# A nanobody against a cyanobacterial DUF433 protein

The surface this nanobody covers is made mostly of loops, with the end of a helix at one side. It mixes aromatic and aliphatic side chains with acidic groups and exposed backbone. It belongs to a DUF433 domain-containing protein from an unclassified member of the Cyanobacteriota.

Target sequence: MQPFTRITCDSEFMAGKPCIRHLPITVETIISMMASHYSTAEIRQTYPELEEADFKEVIAYAKWRIQETNPIDIGNKKVEKICESAT

Starting nanobody: EVQLVESGGGVVQPGGSLRLSCVASRITDSLDYMAWYRQTPGNQRDWLATIYYDGRPTYADSVKGRFTVSRDNAKNTVYLQMNSLRPEDTALYYCRDYEENYWGQGTLVTVSS

Predicted structure:
């Protein structure tokens, strides 16, 4: 129930930062725009590549990351698989 | 500053092919991620393809198998090879540099019988 199929981590891409579907658009960038009160429609004007499902996964990913204090012991395996090679 | 110039547009028959070019002036060395988009009148731009500095591509589903993006880093040029063109591919085509968020002027492709 927790796999993030739209979040990509590749150590050879964008310095291993979580990205949207191997696009050079980081989760961090999208979260920062949302925190600055951009709507999803406004974000899509800058990044037409993005789909509605991408925004849903970005929010879910960010929420999951906030809840995690020890990735090995909490939330189990799926998160480490997605971005294990990053950083 | 980076300046992007698209070229290669024109009029072709359905089923035809065109190759678009996007030439960047070499103001910096950081053209790591480039993309192609298109726009029809009254609509927002549609993403078509993204290419990394090392030549790895990603495509929108609507153009997979028909369009191929490539690059020649020695010429600061990105290409979009368009095959099996259809009337719905008629649009103004743009390239973009992700890091600087610069857009070119666009090159017009018209597919008509």
């Amino acid at each position: 129930m927790q796999p993030f199929t739209r979040i990509t981590c590749d150590s050879e891409f964008m310095a291993g930062k979580p990205c949207i579907r191997h696009l050079p658009i980081t989760v961090e960038t999208i979260i920062s725009m949302m925190a600055s009160h951009y709507s999803t429609a406004e974000i899509r004007q800058t990044y037409p590549e993005l789909e509605e499902a991408d925004f849903k996964e970005v929010i879910a990913y960010a929420k999951w990351r906030i809840q995690e204090t020890n990735p090995i012991d909490i939330g189990n395996k799926k998160v480490e698989k997605i971005c294990e090679s990053a950083t | 500053e980076v300046q992007l110039v698209e070229s290669g547009g024109g009029v072709v028959q359905p089923g035809g092919s065109l190759r678009l070019s996007c030439v960047a002036s070499r103001i910096t060395d950081s053209l790591d991620y480039m993309a192609w988009y298109r726009q029809t009148p009254g609509n927002q731009r549609d993403w078509l393809a993204t290419i990394y500095y090392d030549g790895r591509p990603t495509y929108a589903d609507s153009v997979k198998g028909r369009f191929t993006v490539s690059r020649d880093n020695a010429k600061n040029t990105v290409y979009l090879q368009m095959n099996s063109l259809r009337p719905e591919d008629t649009a103004l085509y743009y390239c973009r540099d992700y890091e600087e968020n610069y857009w070119g002027q666009g090159t017009l492709v018209t597919v008509s019988s």

All structures here are computed, and every effect on binding is judged from a modelled interface rather than measured. Residues are numbered sequentially along each chain, not by an antibody scheme.

At the start, the binder's CDR1 and CDR2 lie against target D10, F13, M14, H22 and P24. CDR3 meets P24, I25, T46, Y47 and E49, while framework residues Y37 and W47 together cover target L23, P48 and E49. Each candidate alters the working design, meaning the best so far, and is compared with it.

## 1. Y98->W

Binder Y98, in CDR3, rests on target P24, I25 and E49 and hydrogen-bonds to E49. With tryptophan there, the candidate ranks far lower, and no reliable placement on the target emerges. The larger ring system probably fits poorly, and it lacks tyrosine's hydroxyl.

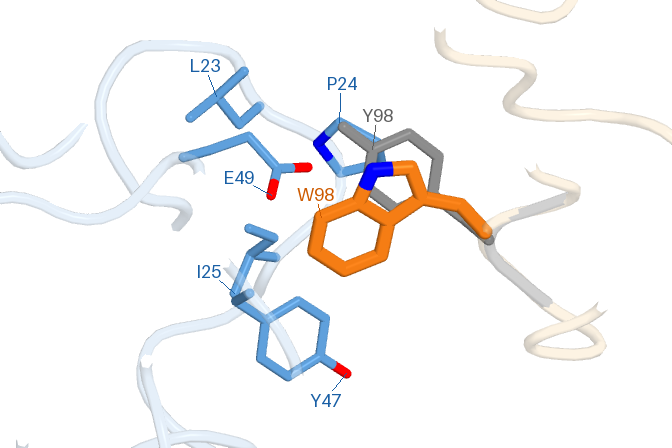
Y98->W laid onto the earlier pose near target P24, I25 and E49, with the old side chain gray, the new one orange and target residues blue. These views use one predicted model apiece and draw its polar contacts as dashes; the description keeps to bonds found in a majority of the models.

## 2. T58->I

Binder T58, in CDR2, only grazes target L23. The predicted effect of isoleucine is positive. I58 lies against both H22 and L23, suggesting that a longer, nonpolar side chain covers a patch that threonine hardly reaches. This becomes the working design.

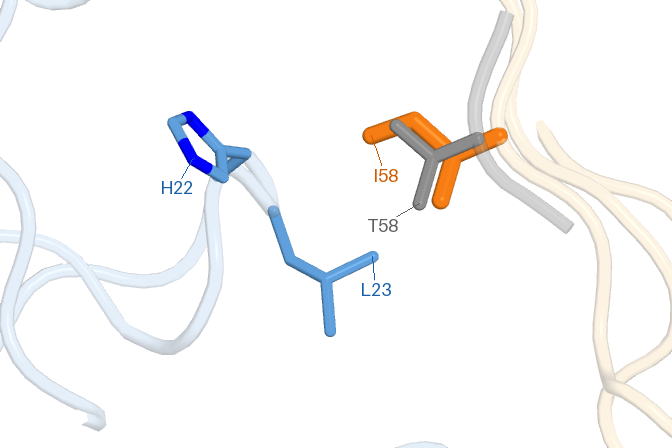
T58->I beside target H22 and L23.

## 3. R56->P

Binder R56, in CDR2, starts out in a salt bridge with target D10, but in the working design it leans on F13. Proline is predicted to diminish binding sharply, and the arrangement of the complex becomes uncertain. Its ring restricts the backbone and may distort CDR2.

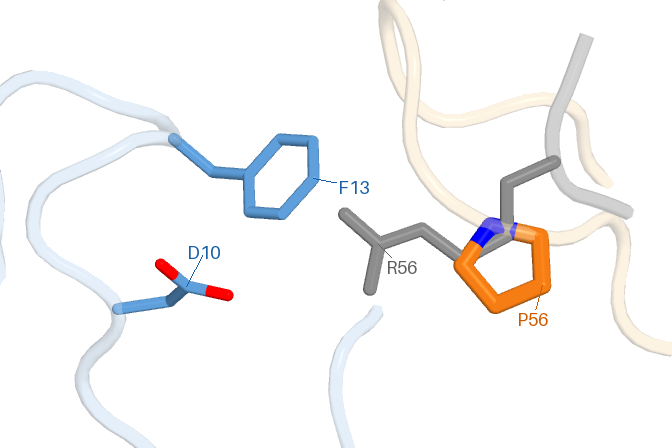
R56->P laid onto the earlier pose near target D10 and F13.

## 4. T50->Y + Y98->V

Binder T50, in CDR2, touches target P24, while Y98 spans P24, I25 and E49. The modelled interaction gets weaker, so the pair is dropped.

V98 keeps only P24. Y50, however, contacts L23, P24 and E49 and hydrogen-bonds to E49. The new tyrosine may partly take over the old one's job, although the two effects cannot be separated.

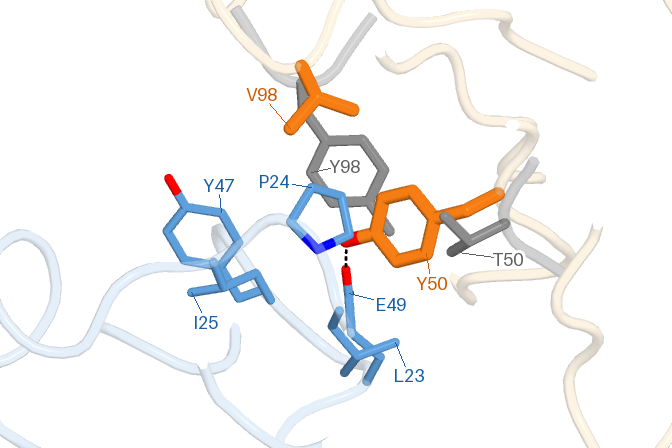
T50->Y + Y98->V near target L23, P24, I25 and E49.

## 5. Y98->L

Leucine replaces the binder tyrosine that covers target P24 and I25 and bonds to E49. The predicted effect is strongly negative, with no dependable binding geometry. Leucine offers neither a flat ring nor a hydrogen-bond donor, so hydrophobicity alone seems insufficient.

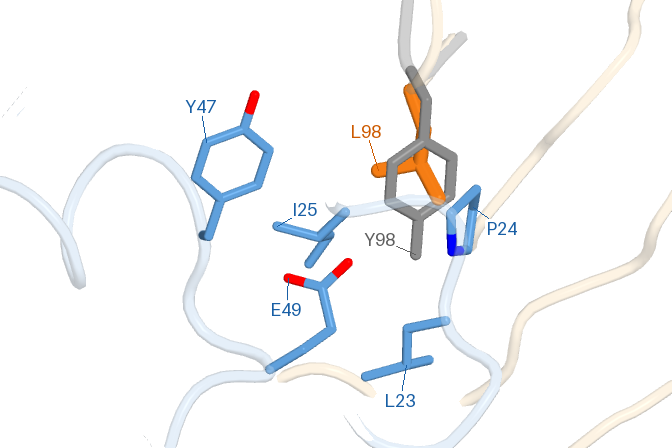
Y98->L laid onto the earlier pose near target P24, I25 and E49.

## 6. Y52->Q + Y98->E

Binder Y52, in CDR2, sits against target F13 and hydrogen-bonds to the H22 backbone, and Y98 contacts P24, I25 and E49. This candidate ranks much lower and has no well-defined position. A glutamate could repel target E49, but Y52->Q may also contribute.

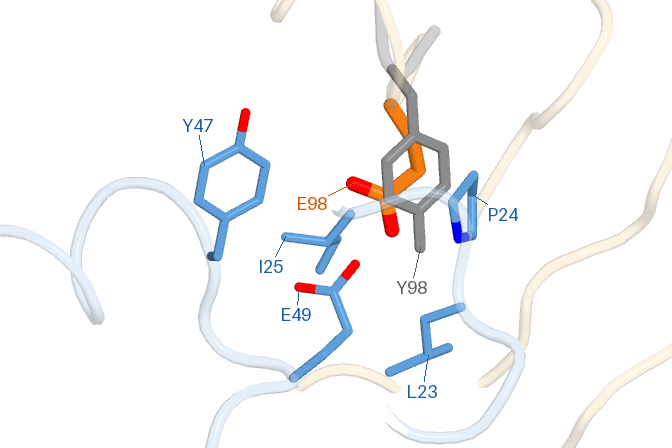
Y98->E laid onto the earlier pose near target P24, I25 and E49.

## 7. Y33->K

Binder Y33, in CDR1, lies on target F13, M14 and P24, and in the working design it hydrogen-bonds to the M14 backbone. With lysine, the modelled interaction gets much weaker and the docking is unresolved. A flexible, charged chain is probably a poor match for these nonpolar neighbours.

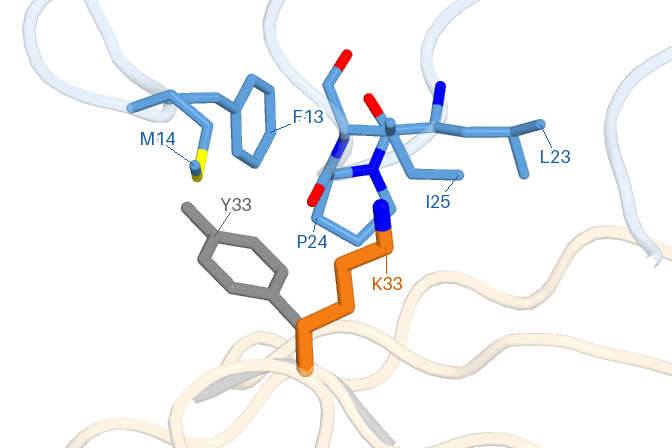
Y33->K laid onto the earlier pose near target F13, M14 and P24.

## 8. Y98->D

Aspartate takes the place of binder Y98, the hydrogen-bond partner of target E49. Predicted binding falls steeply, and the nanobody cannot be placed with confidence. The short acid likely covers little of P24 and I25 while bringing a like charge toward E49.

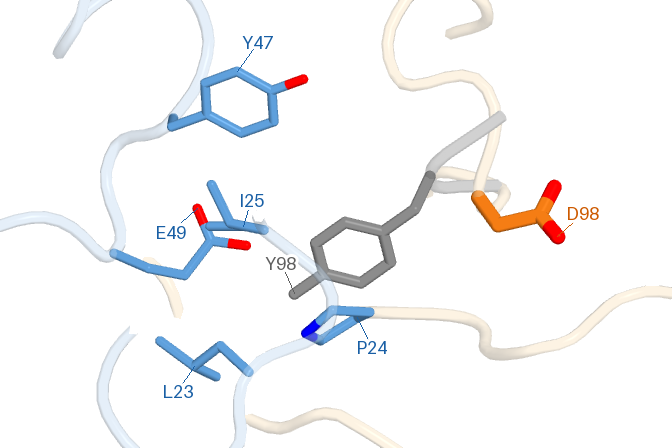
Y98->D laid onto the earlier pose near target P24, I25 and E49.

## 9. Y98->A

Alanine trims the binder side chain that touches target P24, I25 and E49 to a methyl group. The candidate ranks far lower, without a trustworthy complex. Since alanine adds neither bulk nor charge, the result suggests that the tyrosine's own contacts are needed.

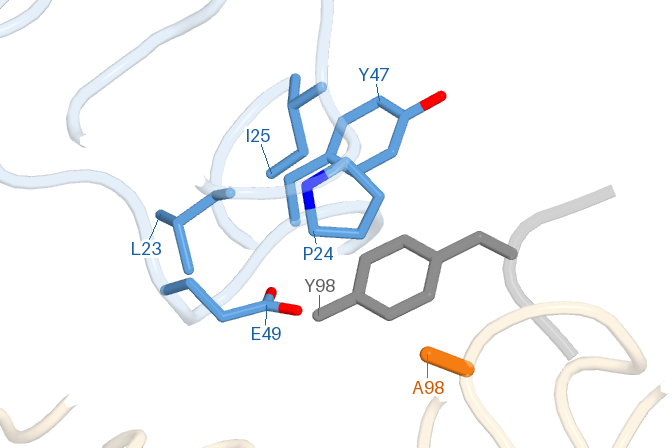
Y98->A near target P24, I25 and E49.

## 10. T50->I + R96->F

Binder T50 touches target P24, while R96, in CDR3, hydrogen-bonds to the T46 backbone and rests on Y47. Together the changes are predicted to diminish binding greatly, leaving the orientation in doubt. Phenylalanine cannot supply arginine's hydrogen bond, and isoleucine may crowd P24. Either or both could be responsible.

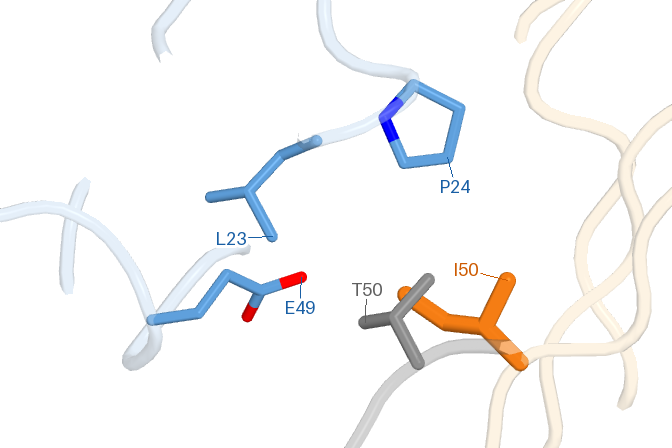
T50->I near target L23, P24 and E49.

## 11. R96->G + Y98->F

Both changes fall in the binder's CDR3, where R96 bonds to the target T46 backbone and Y98 to E49. The predicted effect is large and negative, and no convincing complex forms. The ring at 98 survives, but neither side-chain hydrogen bond can, and glycine may loosen the loop. The pair does not show whether phenylalanine alone would be tolerated.

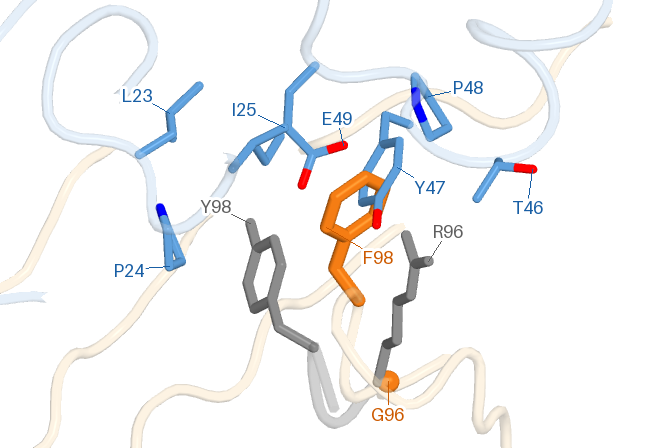
R96->G + Y98->F laid onto the earlier pose near target P24, T46, Y47 and E49.

## 12. R56->M

Methionine replaces binder R56, which leans on target F13. The ranking is essentially unchanged, and the working design stays.

M56 makes no lasting contact with the target. Elsewhere, binder T50 gains a contact with L23, and Y33 loses its hydrogen bond to M14. Arginine appears dispensable here, which points to backbone strain as the likelier problem with proline.

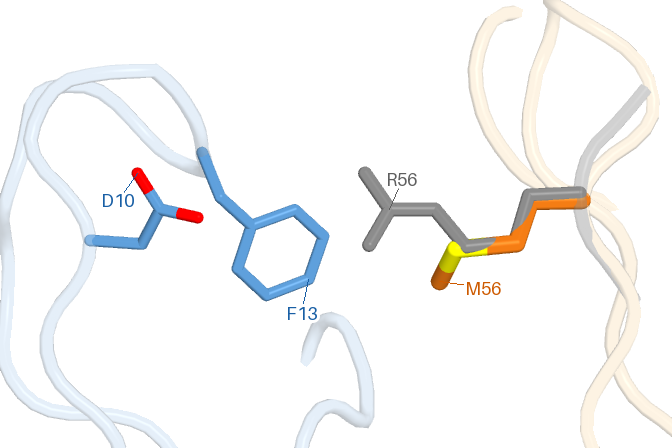
R56->M near target D10 and F13.

## 13. I58->L + Y98->D

Binder I58 covers target H22 and L23, and Y98 covers P24, I25 and E49. The modelled interaction gets far weaker, with no settled binding mode. Y98->D does this by itself in candidate 8, so little can be learned about leucine at 58.

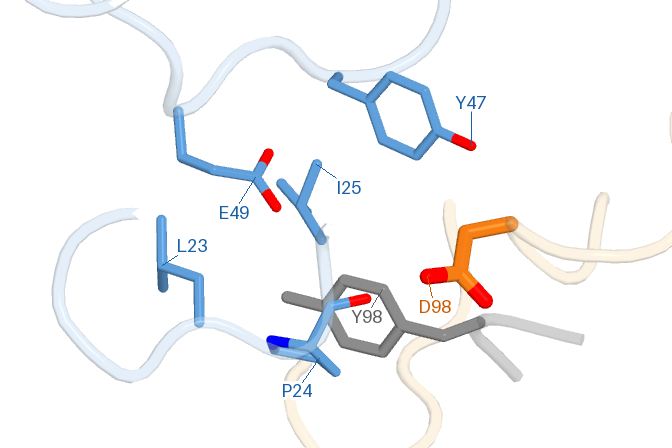
Y98->D near target P24, I25 and E49.

## 14. Y52->K

Binder Y52 contacts target F13 and the backbone of H22. Lysine leaves predicted binding about level, and the working design keeps its tyrosine. K52 still lies against F13, presumably through its methylene groups, but the H22 hydrogen bond is gone. That bond therefore seems optional.

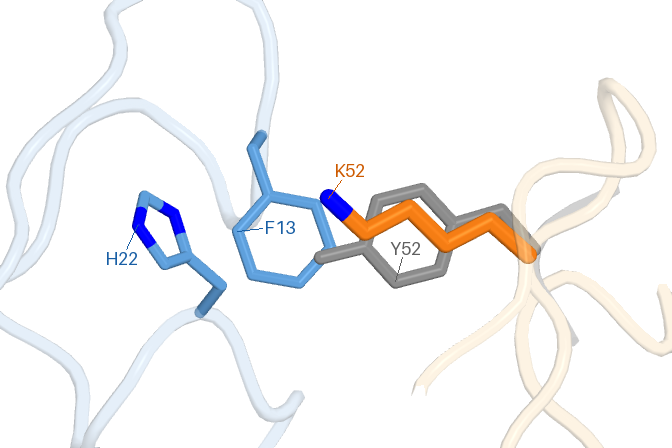
Y52->K beside target F13 and H22.

## 15. Y53->P + N101->L

Binder Y53, in CDR2, has no persistent target contact, and N101, in CDR3, just brushes target T46. The pair is predicted to boost binding, and both changes enter the working design.

L101 now rests on target Y47, while P53 still makes no consistent contact. Leucine may add useful nonpolar surface, and proline may stiffen CDR2, but neither is tested alone.

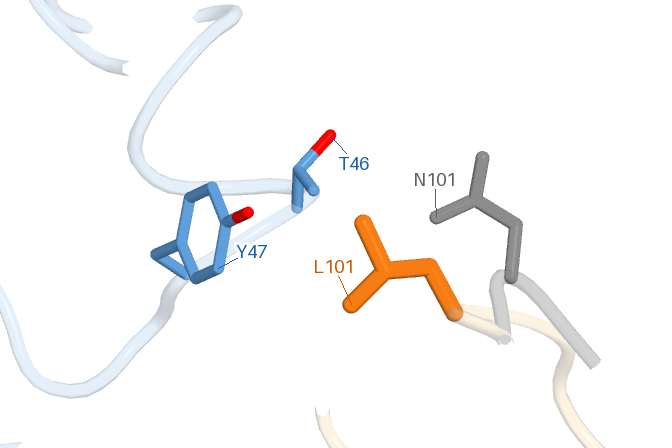
N101->L beside target T46 and Y47.

## 16. Y33->R

In the new working design, binder Y33 lies on target F13, M14 and P24 without the M14 hydrogen bond. Arginine ranks far lower. The nanobody docks differently, with R33 bonding to the T46 backbone and touching Y47. As with lysine, a positive charge seems unsuited to the original nonpolar site.

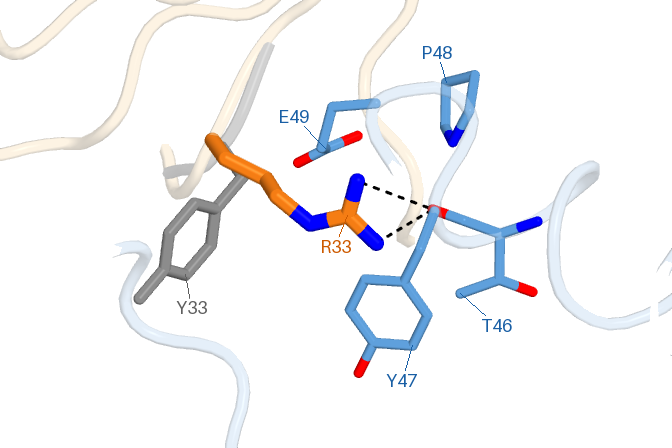
Y33->R near target T46, Y47, P48 and E49, with the old binder laid onto the new pose.

## 17. Y33->F

Phenylalanine removes only the hydroxyl from binder Y33, which contacts target F13, M14 and P24. The modelled interaction gets stronger, and the change is kept.

F33 stays on F13 and P24 but no longer touches M14. The contacts alone do not explain the gain. One possibility is that the ring does the useful work, while an unpaired hydroxyl is costly to bury.

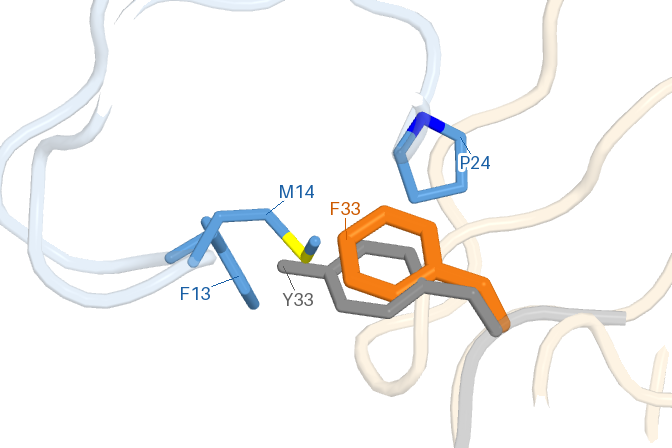
Y33->F beside target F13, M14 and P24.

## What this target wants from a binder

The best design is candidate 17, carrying Y33->F, Y53->P, T58->I and N101->L. It ranks far higher than the starting nanobody, and its interface is predicted with confidence.

Final nanobody: EVQLVESGGGVVQPGGSLRLSCVASRITDSLDFMAWYRQTPGNQRDWLATIYPDGRPIYADSVKGRFTVSRDNAKNTVYLQMNSLRPEDTALYYCRDYEELYWGQGTLVTVSS

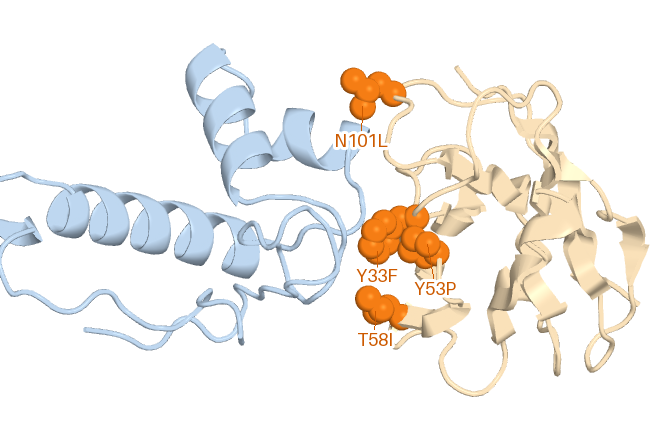
The whole final complex, with the target pale blue, the binder pale orange and side chains that differ from the start as orange spheres.

The predictions favor tyrosine at binder position 98, where it covers target P24 and I25 and hydrogen-bonds to E49. Every candidate lacking it ranks lower. At 33 they favor an uncharged aromatic ring against target F13 and P24, with phenylalanine ahead of tyrosine. At 58 they prefer isoleucine to threonine, beside target H22.

Binder P53 and L101 are supported only as a pair. In the final model P53 touches target F13, while L101 is no longer among the contacts. Binder T50, on target L23, and R96, bonded to the T46 backbone, are sensible to keep, though neither is changed in isolation. Framework residues Y37, W47 and W103 together cover target L23, P48 and E49, with Y37 also bonding to E49, but their importance is untested.

There is some freedom in CDR2, where lysine at 52 and methionine at 56 are about neutral. The predictions argue against positive charge at 33, proline at 56, and the acidic, aliphatic or bulkier replacements tried at 98.